# Designing a nanobody against a DUF3168 domain-containing protein

Our target is a DUF3168 domain-containing protein, with this sequence: MIEAKINDTLKTLCDGRISPLVAEQGTQKPYICYTKVSEVYGDVMSGQSYVTYCFQIDVYAKTLFDAETISKQAYEALKPLKPFNVSNHHDYESDTGLYRATLEFFLLN

Our starting nanobody, numbered sequentially along the chain, is: QVQLVESGGGLAKPGGSLRLSCVATGTSYNPFIMGWYRQAPGKDRELVAEILIDGRENYADSVKGRFTISRDDAKNAVYLQMSDLKSEDTAVYYCNINILTMRRGKVYEYQYWGQGTRVTVSS

This is the structural model for those sequences.
Amino acid sequence: MIEAKINDTLKTLCDGRISPLVAEQGTQKPYICYTKVSEVYGDVMSGQSYVTYCFQIDVYAKTLFDAETISKQAYEALKPLKPFNVSNHHDYESDTGLYRATLEFFLLN
Amino acid sequence: QVQLVESGGGLAKPGGSLRLSCVATGTSYNPFIMGWYRQAPGKDRELVAEILIDGRENYADSVKGRFTISRDDAKNAVYLQMSDLKSEDTAVYYCNINILTMRRGKVYEYQYWGQGTRVTVSS
Repeated sequence: MIEAKINDTLKTLCDGRISPLVAEQGTQKPYICYTKVSEVYGDVMSGQSYVTYCFQIDVYAKTLFDAETISKQAYEALKPLKPFNVSNHHDYESDTGLYRATLEFFLLN
Repeated sequence: QVQLVESGGGLAKPGGSLRLSCVATGTSYNPFIMGWYRQAPGKDRELVAEILIDGRENYADSVKGRFTISRDDAKNAVYLQMSDLKSEDTAVYYCNINILTMRRGKVYEYQYWGQGTRVTVSS
């Protein structure tokens, strides 16, 4: 499962505070949430199928610097999976008082 | 604005070789699929070869063993090495790319075409 690969790749970050989609209430900072946004299936001329996974990695931290630093570490850790068209952005989530650094990327399986 | 510039077409004799090149400009993204299509006079456009961003290659049966596709993502370029050319390879060859992007969790797919480069194989 591609989600298990993402989890295994990131589990050394944030003392293992890596959750699919949302973190549990009370999770200590910083933490990471990962989301498989979609799957796109396709066929090639030879009949071989491929799957494109669209992922989002959110790093939540008390400071922008920590969120961005951890996001960069996540990007470096993900490189062996050969993500393509990687982009990032960040914002501040007023409900939690946390900065969020987001990676968005594609994986071809 | 994304633009595709093809080159390398021309006249060849049967058994000869040509190398087509296509460079994509106007995007910082690497296409997840790059490929070559061809259209002979009076015929529908057909896929010749395609190459995925992970390096997987696919070929039409009519060109297997004779044509080789490759890509250079540093240049956003795709190449078609054509060998053992036959008269039935005569066509206009079009470069095609497919780019996937994601913005705030929404996926966008864009397809772009080159203007075509003519290949003529005749004795």

Every structure and every shift in binding we discuss is a computer prediction, not a measurement.

## 1. M102P

We begin with the starting design as our reference, and make M102P in CDR3. The methionine rests against the target's V37, C54, E104, F105 and F106.

Predicted binding is essentially unchanged, so we keep the reference. Proline retains only E104 and F106. Methionine's long reach seems dispensable, or perhaps a stiffer loop makes up for the lost contacts.

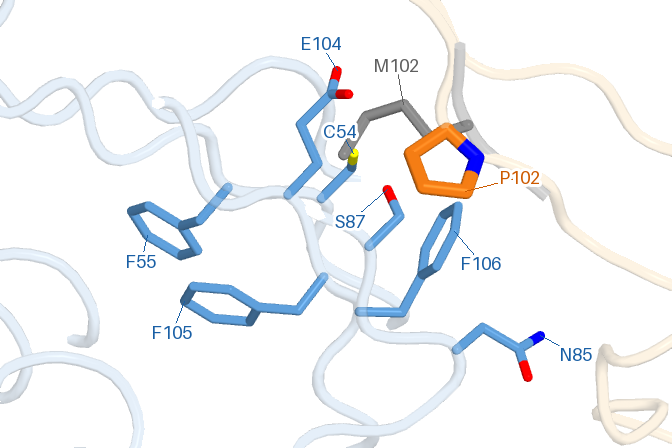
M102P near the target's C54, E104 and F106, with the old side chain in gray, the new one in orange and target residues in blue. The close-ups each come from a single predicted structure, whose polar contacts are dashed; only those that persist from model to model count as bonds in the text.

## 2. N30D, L52V and Y59L

In CDR1, N30 makes a backbone hydrogen bond to the target's N85. In CDR2, L52 lies against the target's Y50 and L108, and Y59 grazes its M45. We try N30D, L52V and Y59L.

The calculation has no preference, and the reference stays. D30 keeps the bond, as a main-chain interaction allows. V52 holds Y50 but loses L108, and L59 makes no lasting contact. Those losses appear affordable in this combination.

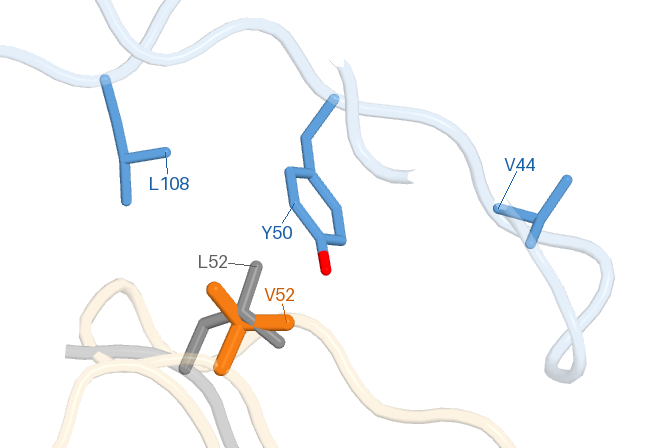
L52V beside the target's V44, Y50 and L108.

## 3. I53V, N58V and L100K

Next come I53V and N58V in CDR2, with L100K in CDR3. I53 touches the target's F84, while N58 touches its V44 and hydrogen-bonds to S46. L100 sits on the target's T52 and F106, with a backbone bond to N85.

We see neither a predicted gain nor a loss, and carry nothing forward. V53 keeps F84, V58 keeps V44 without the S46 bond, and the binder's L52 picks up V44. K100 preserves leucine's contacts, probably because lysine's hydrocarbon stem can stand in for a nonpolar side chain.

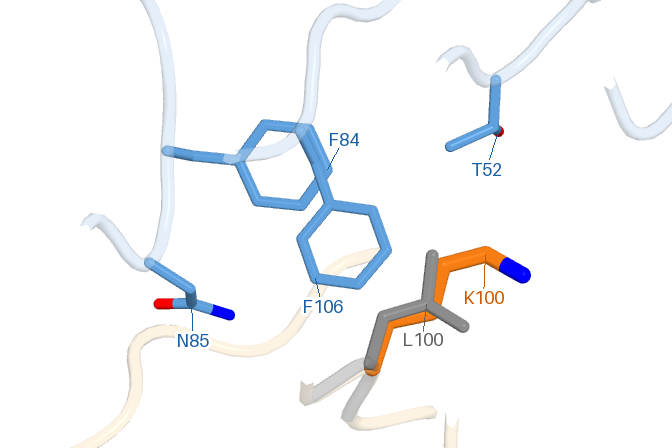
L100K among the target's T52, F84, N85 and F106.

## 4. F32V, L100W and V107Y

Now we combine F32V in CDR1 with L100W and V107Y in CDR3. On the target, F32 covers Y50 and F84, L100 covers T52 and F106, and V107 covers C54 and F106.

This variant is predicted to bind about as well as the reference, which stands. V32 gives up Y50, W100 additionally reaches V40, and Y107 trades its partners for S38. Gains and losses may be cancelling, but we cannot separate them.

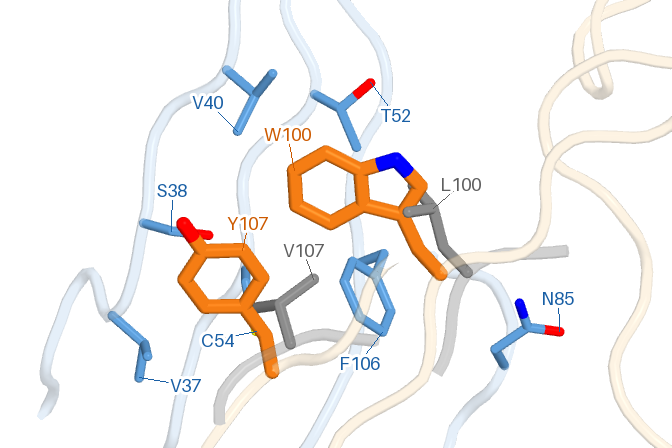
L100W and V107Y near the target's S38, V40, T52, C54 and F106.

## 5. Y29W, N30I and M102P

Here we pair Y29W and N30I in CDR1 with M102P. Y29 leans on the target's N85, N30 bonds to that residue through the backbone, and M102 spans the patch from V37 to F106.

The result is a large predicted gain, and this becomes our reference. W29 and I30 keep the same interactions with N85, and P102 again touches only E104 and F106, so the contacts do not explain the gain. Because M102P alone was neutral, we infer that the CDR1 changes matter, by themselves or with proline. Tryptophan's broader ring may cover N85 better.

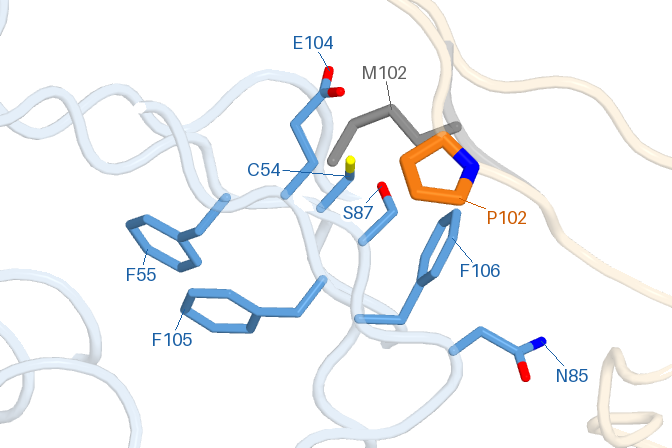
M102P with the target's C54, E104, F105 and F106.

## 6. W29I and R103Y

From this new reference, we make W29I and, in CDR3, R103Y. W29 rests on the target's N85, while R103 only brushes its E104.

The pair is predicted to impair binding, and we discard it. I29 now scarcely reaches N85, and Y103 remains marginal. Elsewhere, the binder's F32 loses the target's T52, I53 loses L108, and R104 loses a hydrogen bond to H89. A smaller residue at 29 may let the nanobody shift, though Y103 could also contribute.

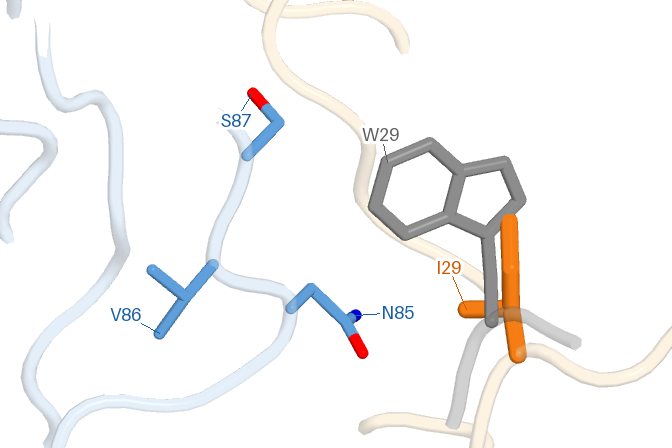
W29I beside the target's N85, V86 and S87.

## 7. W29N, R56V and P102N

We change all three loops with W29N, R56V and P102N. W29 lies on the target's N85, R56 in CDR2 hydrogen-bonds to the backbone of its S49, and P102 contacts its E104 and F106.

This is a far poorer predicted binder, and the reference stays. The model cannot place it reliably, so we have no new contacts to read. Removing a broad ring, a hydrogen-bond donor and a loop constraint together may simply be too much.

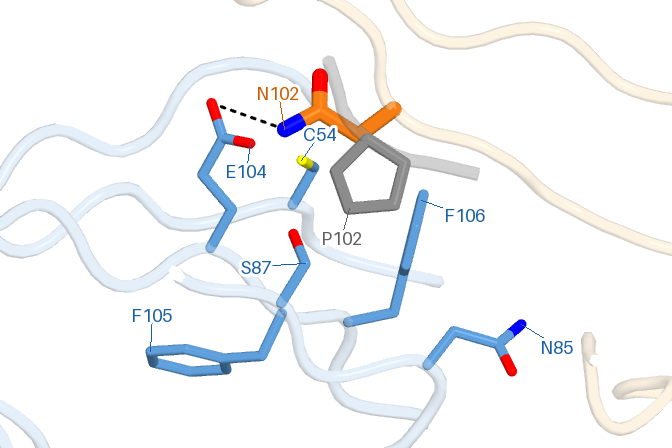
P102N near the target's C54, E104 and F106.

## 8. I30N, N58S and P102M

I30N and P102M restore starting residues, and we add N58S. In the reference, I30 has the backbone bond to the target's N85, N58 touches its V44 and M45, and P102 touches its E104 and F106.

The calculation disfavors this variant, so we set it aside. N30 and S58 preserve their contacts, and M102 even regains V37 and C54. More contact need not mean better predicted binding. W29 is still present, which suggests that I30, P102 or both contribute, although N58S clouds the comparison.

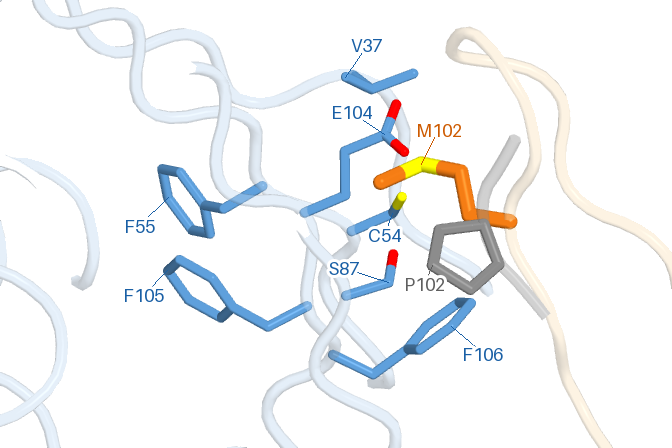
P102M near the target's V37, C54, E104 and F106.

## 9. L100I

Consider L100I alone. The leucine sits against the target's T52 and F106 and makes a backbone bond to N85.

Expected affinity holds steady, and we keep leucine. Isoleucine preserves all of this and adds the target's F84. Together with the lysine and tryptophan variants, this suggests that position 100 accepts several shapes with a substantial nonpolar surface.

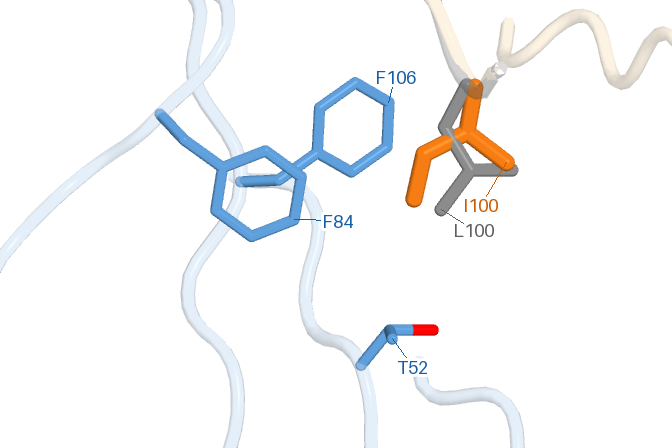
L100I among the target's T52, F84 and F106.

## 10. I33L and R103S

We turn to I33L in CDR1 and R103S in CDR3. I33 contacts the target's Y50, and R103 just skims its E104.

The variant is a better predicted binder and becomes the reference. Yet L33 only grazes Y50, and S103 is as peripheral as arginine was. The contacts offer no explanation. Either change might help its loop settle, but we cannot assign the credit.

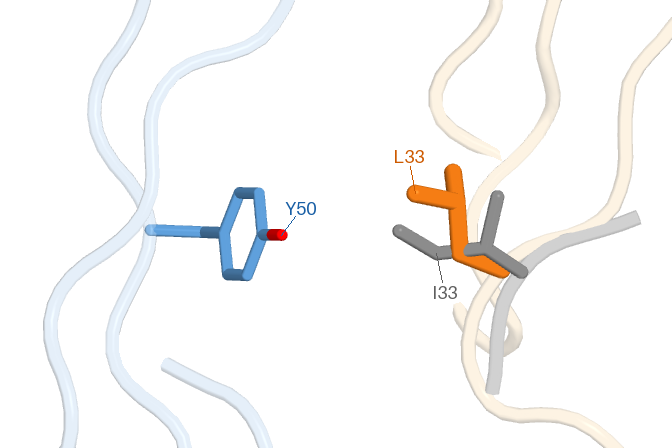
I33L beside the target's Y50.

## 11. L52M and I99T

Our next changes are L52M and, in CDR3, I99T. L52 now nestles against the target's V44, Y50 and L108, while I99 makes only glancing contact with its N85.

The predicted loss is large, and we keep neither. M52 loses V44, and T99 has no stable partner on the target. Position 52 lost a contact harmlessly in variant 2, so suspicion also falls on position 99, where a polar threonine could weaken the packing that supports CDR3.

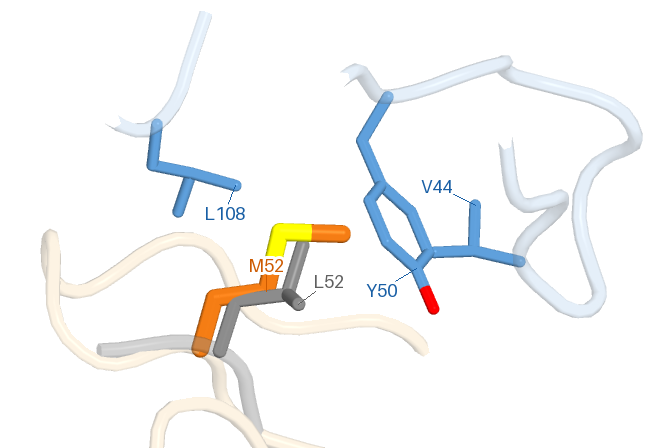
L52M beside the target's V44, Y50 and L108.

## 12. D54M and S103T

Now take D54M in CDR2 with S103T. D54 lies against the target's L108, and S103 sits at the fringe of its E104.

These changes are expected to reduce affinity sharply, so the reference stands. M54 keeps L108 and adds the target's K82, while T103 stays at the fringe. No lost contact accounts for this. Perhaps aspartate's charge suits the nearby lysine, or threonine's branching disturbs CDR3.

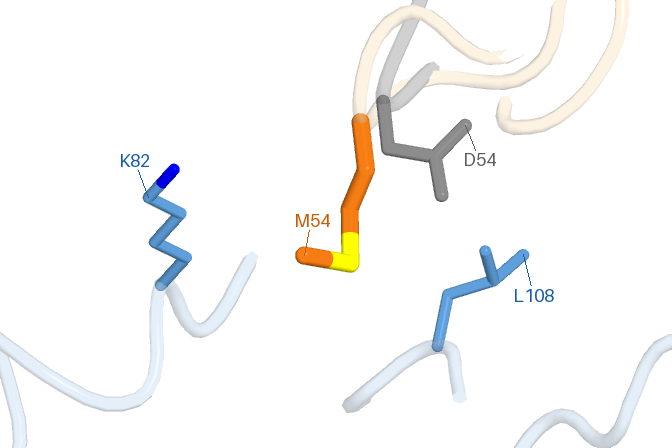
D54M near the target's K82 and L108.

## 13. F32Y

F32Y adds a hydroxyl to a ring that contacts the target's Y50, T52 and F84.

Predicted binding stays level, and we retain phenylalanine. Tyrosine has the same partners. The ring apparently does the packing, and the hydroxyl is accommodated without evident benefit.

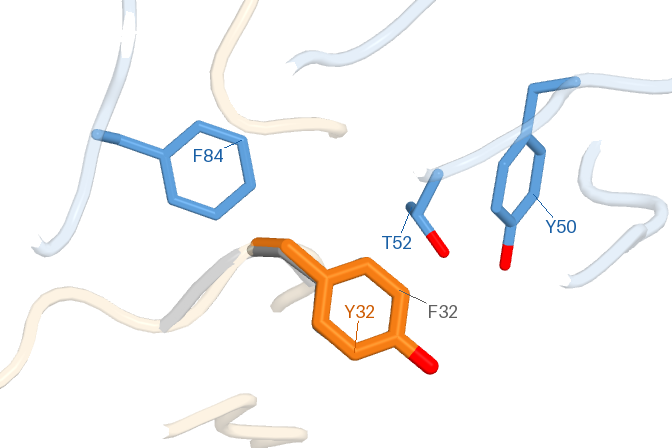
F32Y among the target's Y50, T52 and F84.

## 14. R56L, L100H and S103R

We try R56L, L100H and S103R. R56 now lightly touches the target's Q48, S49, Y50, L108 and N109. L100 holds its usual place on the target's T52 and F106, and S103 brushes E104.

The calculation strongly disfavors the combination, and we drop it. L56 only skims Q48, and R103 remains marginal. H100 keeps leucine's contacts, reaches V40 and hydrogen-bonds to T52, while the binder's N58 gains M45. Those additions do not compensate. Possible costs include losing arginine's reach at 56, burying a polar ring at 100, and reversing part of variant 10.

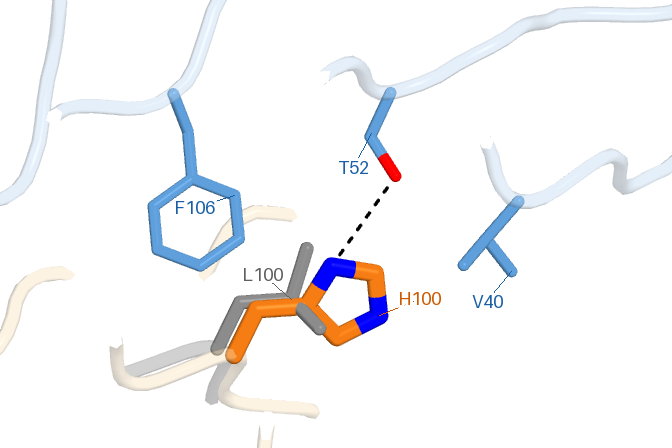
L100H near the target's V40, T52 and F106.

## 15. I53V and V107L

I53V and V107L are both conservative changes. I53 touches the target's F84 and L108, and V107 touches its C54 and F106.

They are predicted to impair binding severely, and the reference stays. V53 keeps its partners, but L107 loses C54, and the binder's F32 loses T52. Leucine may fit poorly at 107. We should be cautious, though: both I53V and a tyrosine at 107 appeared in neutral variants of the starting design, so context probably matters.

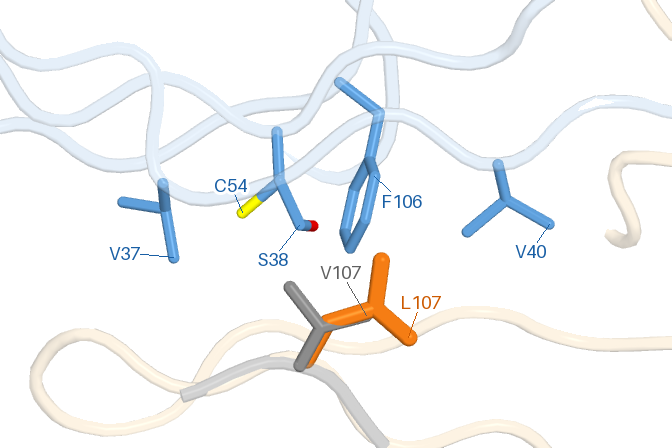
V107L near the target's V37, C54 and F106.

## 16. N58S

We revisit N58S, this time alone. In the present reference, N58 touches the target's V44 and hydrogen-bonds to its S46.

The change is expected to enhance affinity, and we adopt it. Serine keeps V44 and gives up the hydrogen bond, so no added contact explains the gain. A smaller residue may let CDR2 sit more comfortably beside this target loop. Notice that the same change was part of the disfavored variant 8: a group's outcome need not describe each member.

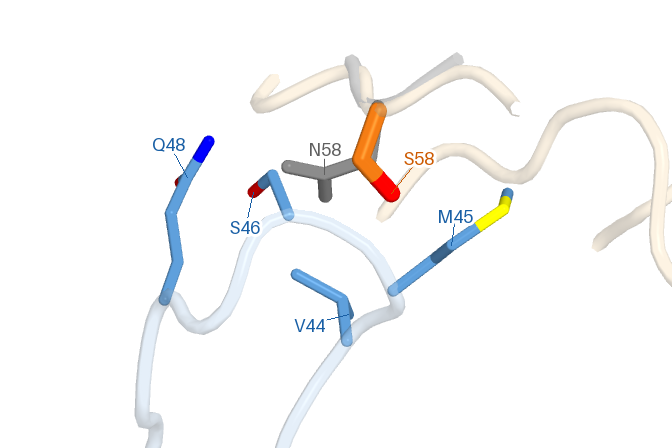
N58S beside the target's V44, M45, S46 and Q48.

## 17. L33Y

L33Y places an aromatic ring where leucine only grazes the target's Y50.

Predicted binding is about the same, and leucine stays. Y33 makes no persistent contact with the target, which suggests that direct contact from this position matters little.

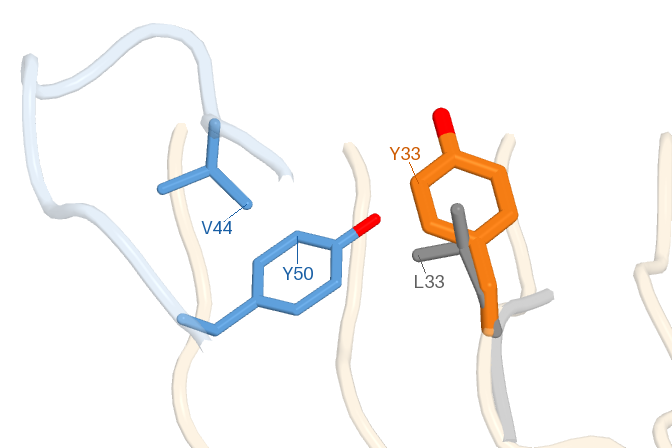
L33Y near the target's V44 and Y50.

## 18. I99T and G105A

Within CDR3, we combine I99T and G105A. I99 lightly touches the target's N85, and G105 makes a backbone hydrogen bond to its E104.

This is a much poorer predicted binder, and we keep the reference. T99 again loses its contact. A105 keeps its bond, but the neighboring R104 loses both its packing on the target's H89 and its backbone bond to E104. Glycine may permit a turn that alanine strains. I99T has now appeared in two large predicted losses, though never alone.

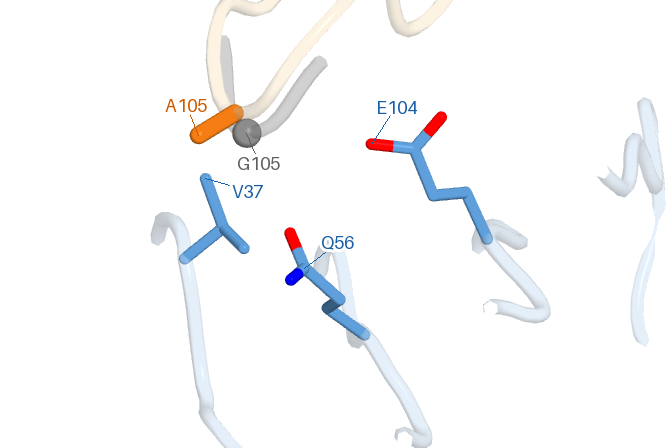
G105A near the target's V37, Q56 and E104.

## What this target wants from a binder

Our best design is variant 16, which carries Y29W, N30I, I33L, N58S, M102P and R103S. It is a far better predicted binder than the start, and its interface is modelled with confidence.

Here is its sequence: QVQLVESGGGLAKPGGSLRLSCVATGTSWIPFLMGWYRQAPGKDRELVAEILIDGRESYADSVKGRFTISRDDAKNAVYLQMSDLKSEDTAVYYCNINILTPSRGKVYEYQYWGQGTRVTVSS

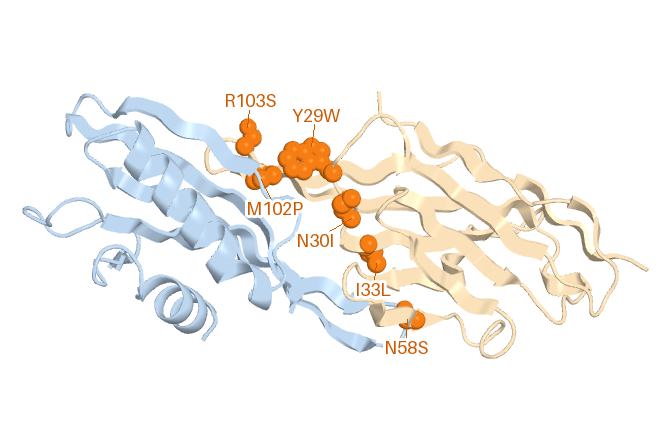
The final complex, with the target in pale blue, the binder in pale orange and side chains that differ from the start as orange spheres.

The predictions favor nonpolar cover over the target's strands, supported by backbone hydrogen bonds. In CDR1, that means a broad ring at 29 against the target's N85, with I30 making a backbone bond there. Phenylalanine or tyrosine at 32 covers the target's Y50, T52 and F84.

In CDR2, the favored design places aliphatic L52 and I53 across the target's V44, Y50, F84 and L108. It keeps D54 beside L108, R56 bonding to the backbone of S49 and N109, and a small serine at 58 against V44. The binder's E50 and framework L47 engage the target's M45.

In CDR3, the predictions favor leucine or isoleucine at 100, with compact P102 and V107, all around the target's F106. The binder's R104 rests on the target's H89, and both it and G105 make backbone bonds to the target's E104.

The calculations caution against shrinking W29, making I99 polar, replacing D54 or R56 with nonpolar residues, enlarging S103 or G105, and putting leucine at 107. Each warning comes from combined changes, so each is provisional. Nor do the predictions reward extra contacts for their own sake: every improvement came without a new target partner for the changed residues.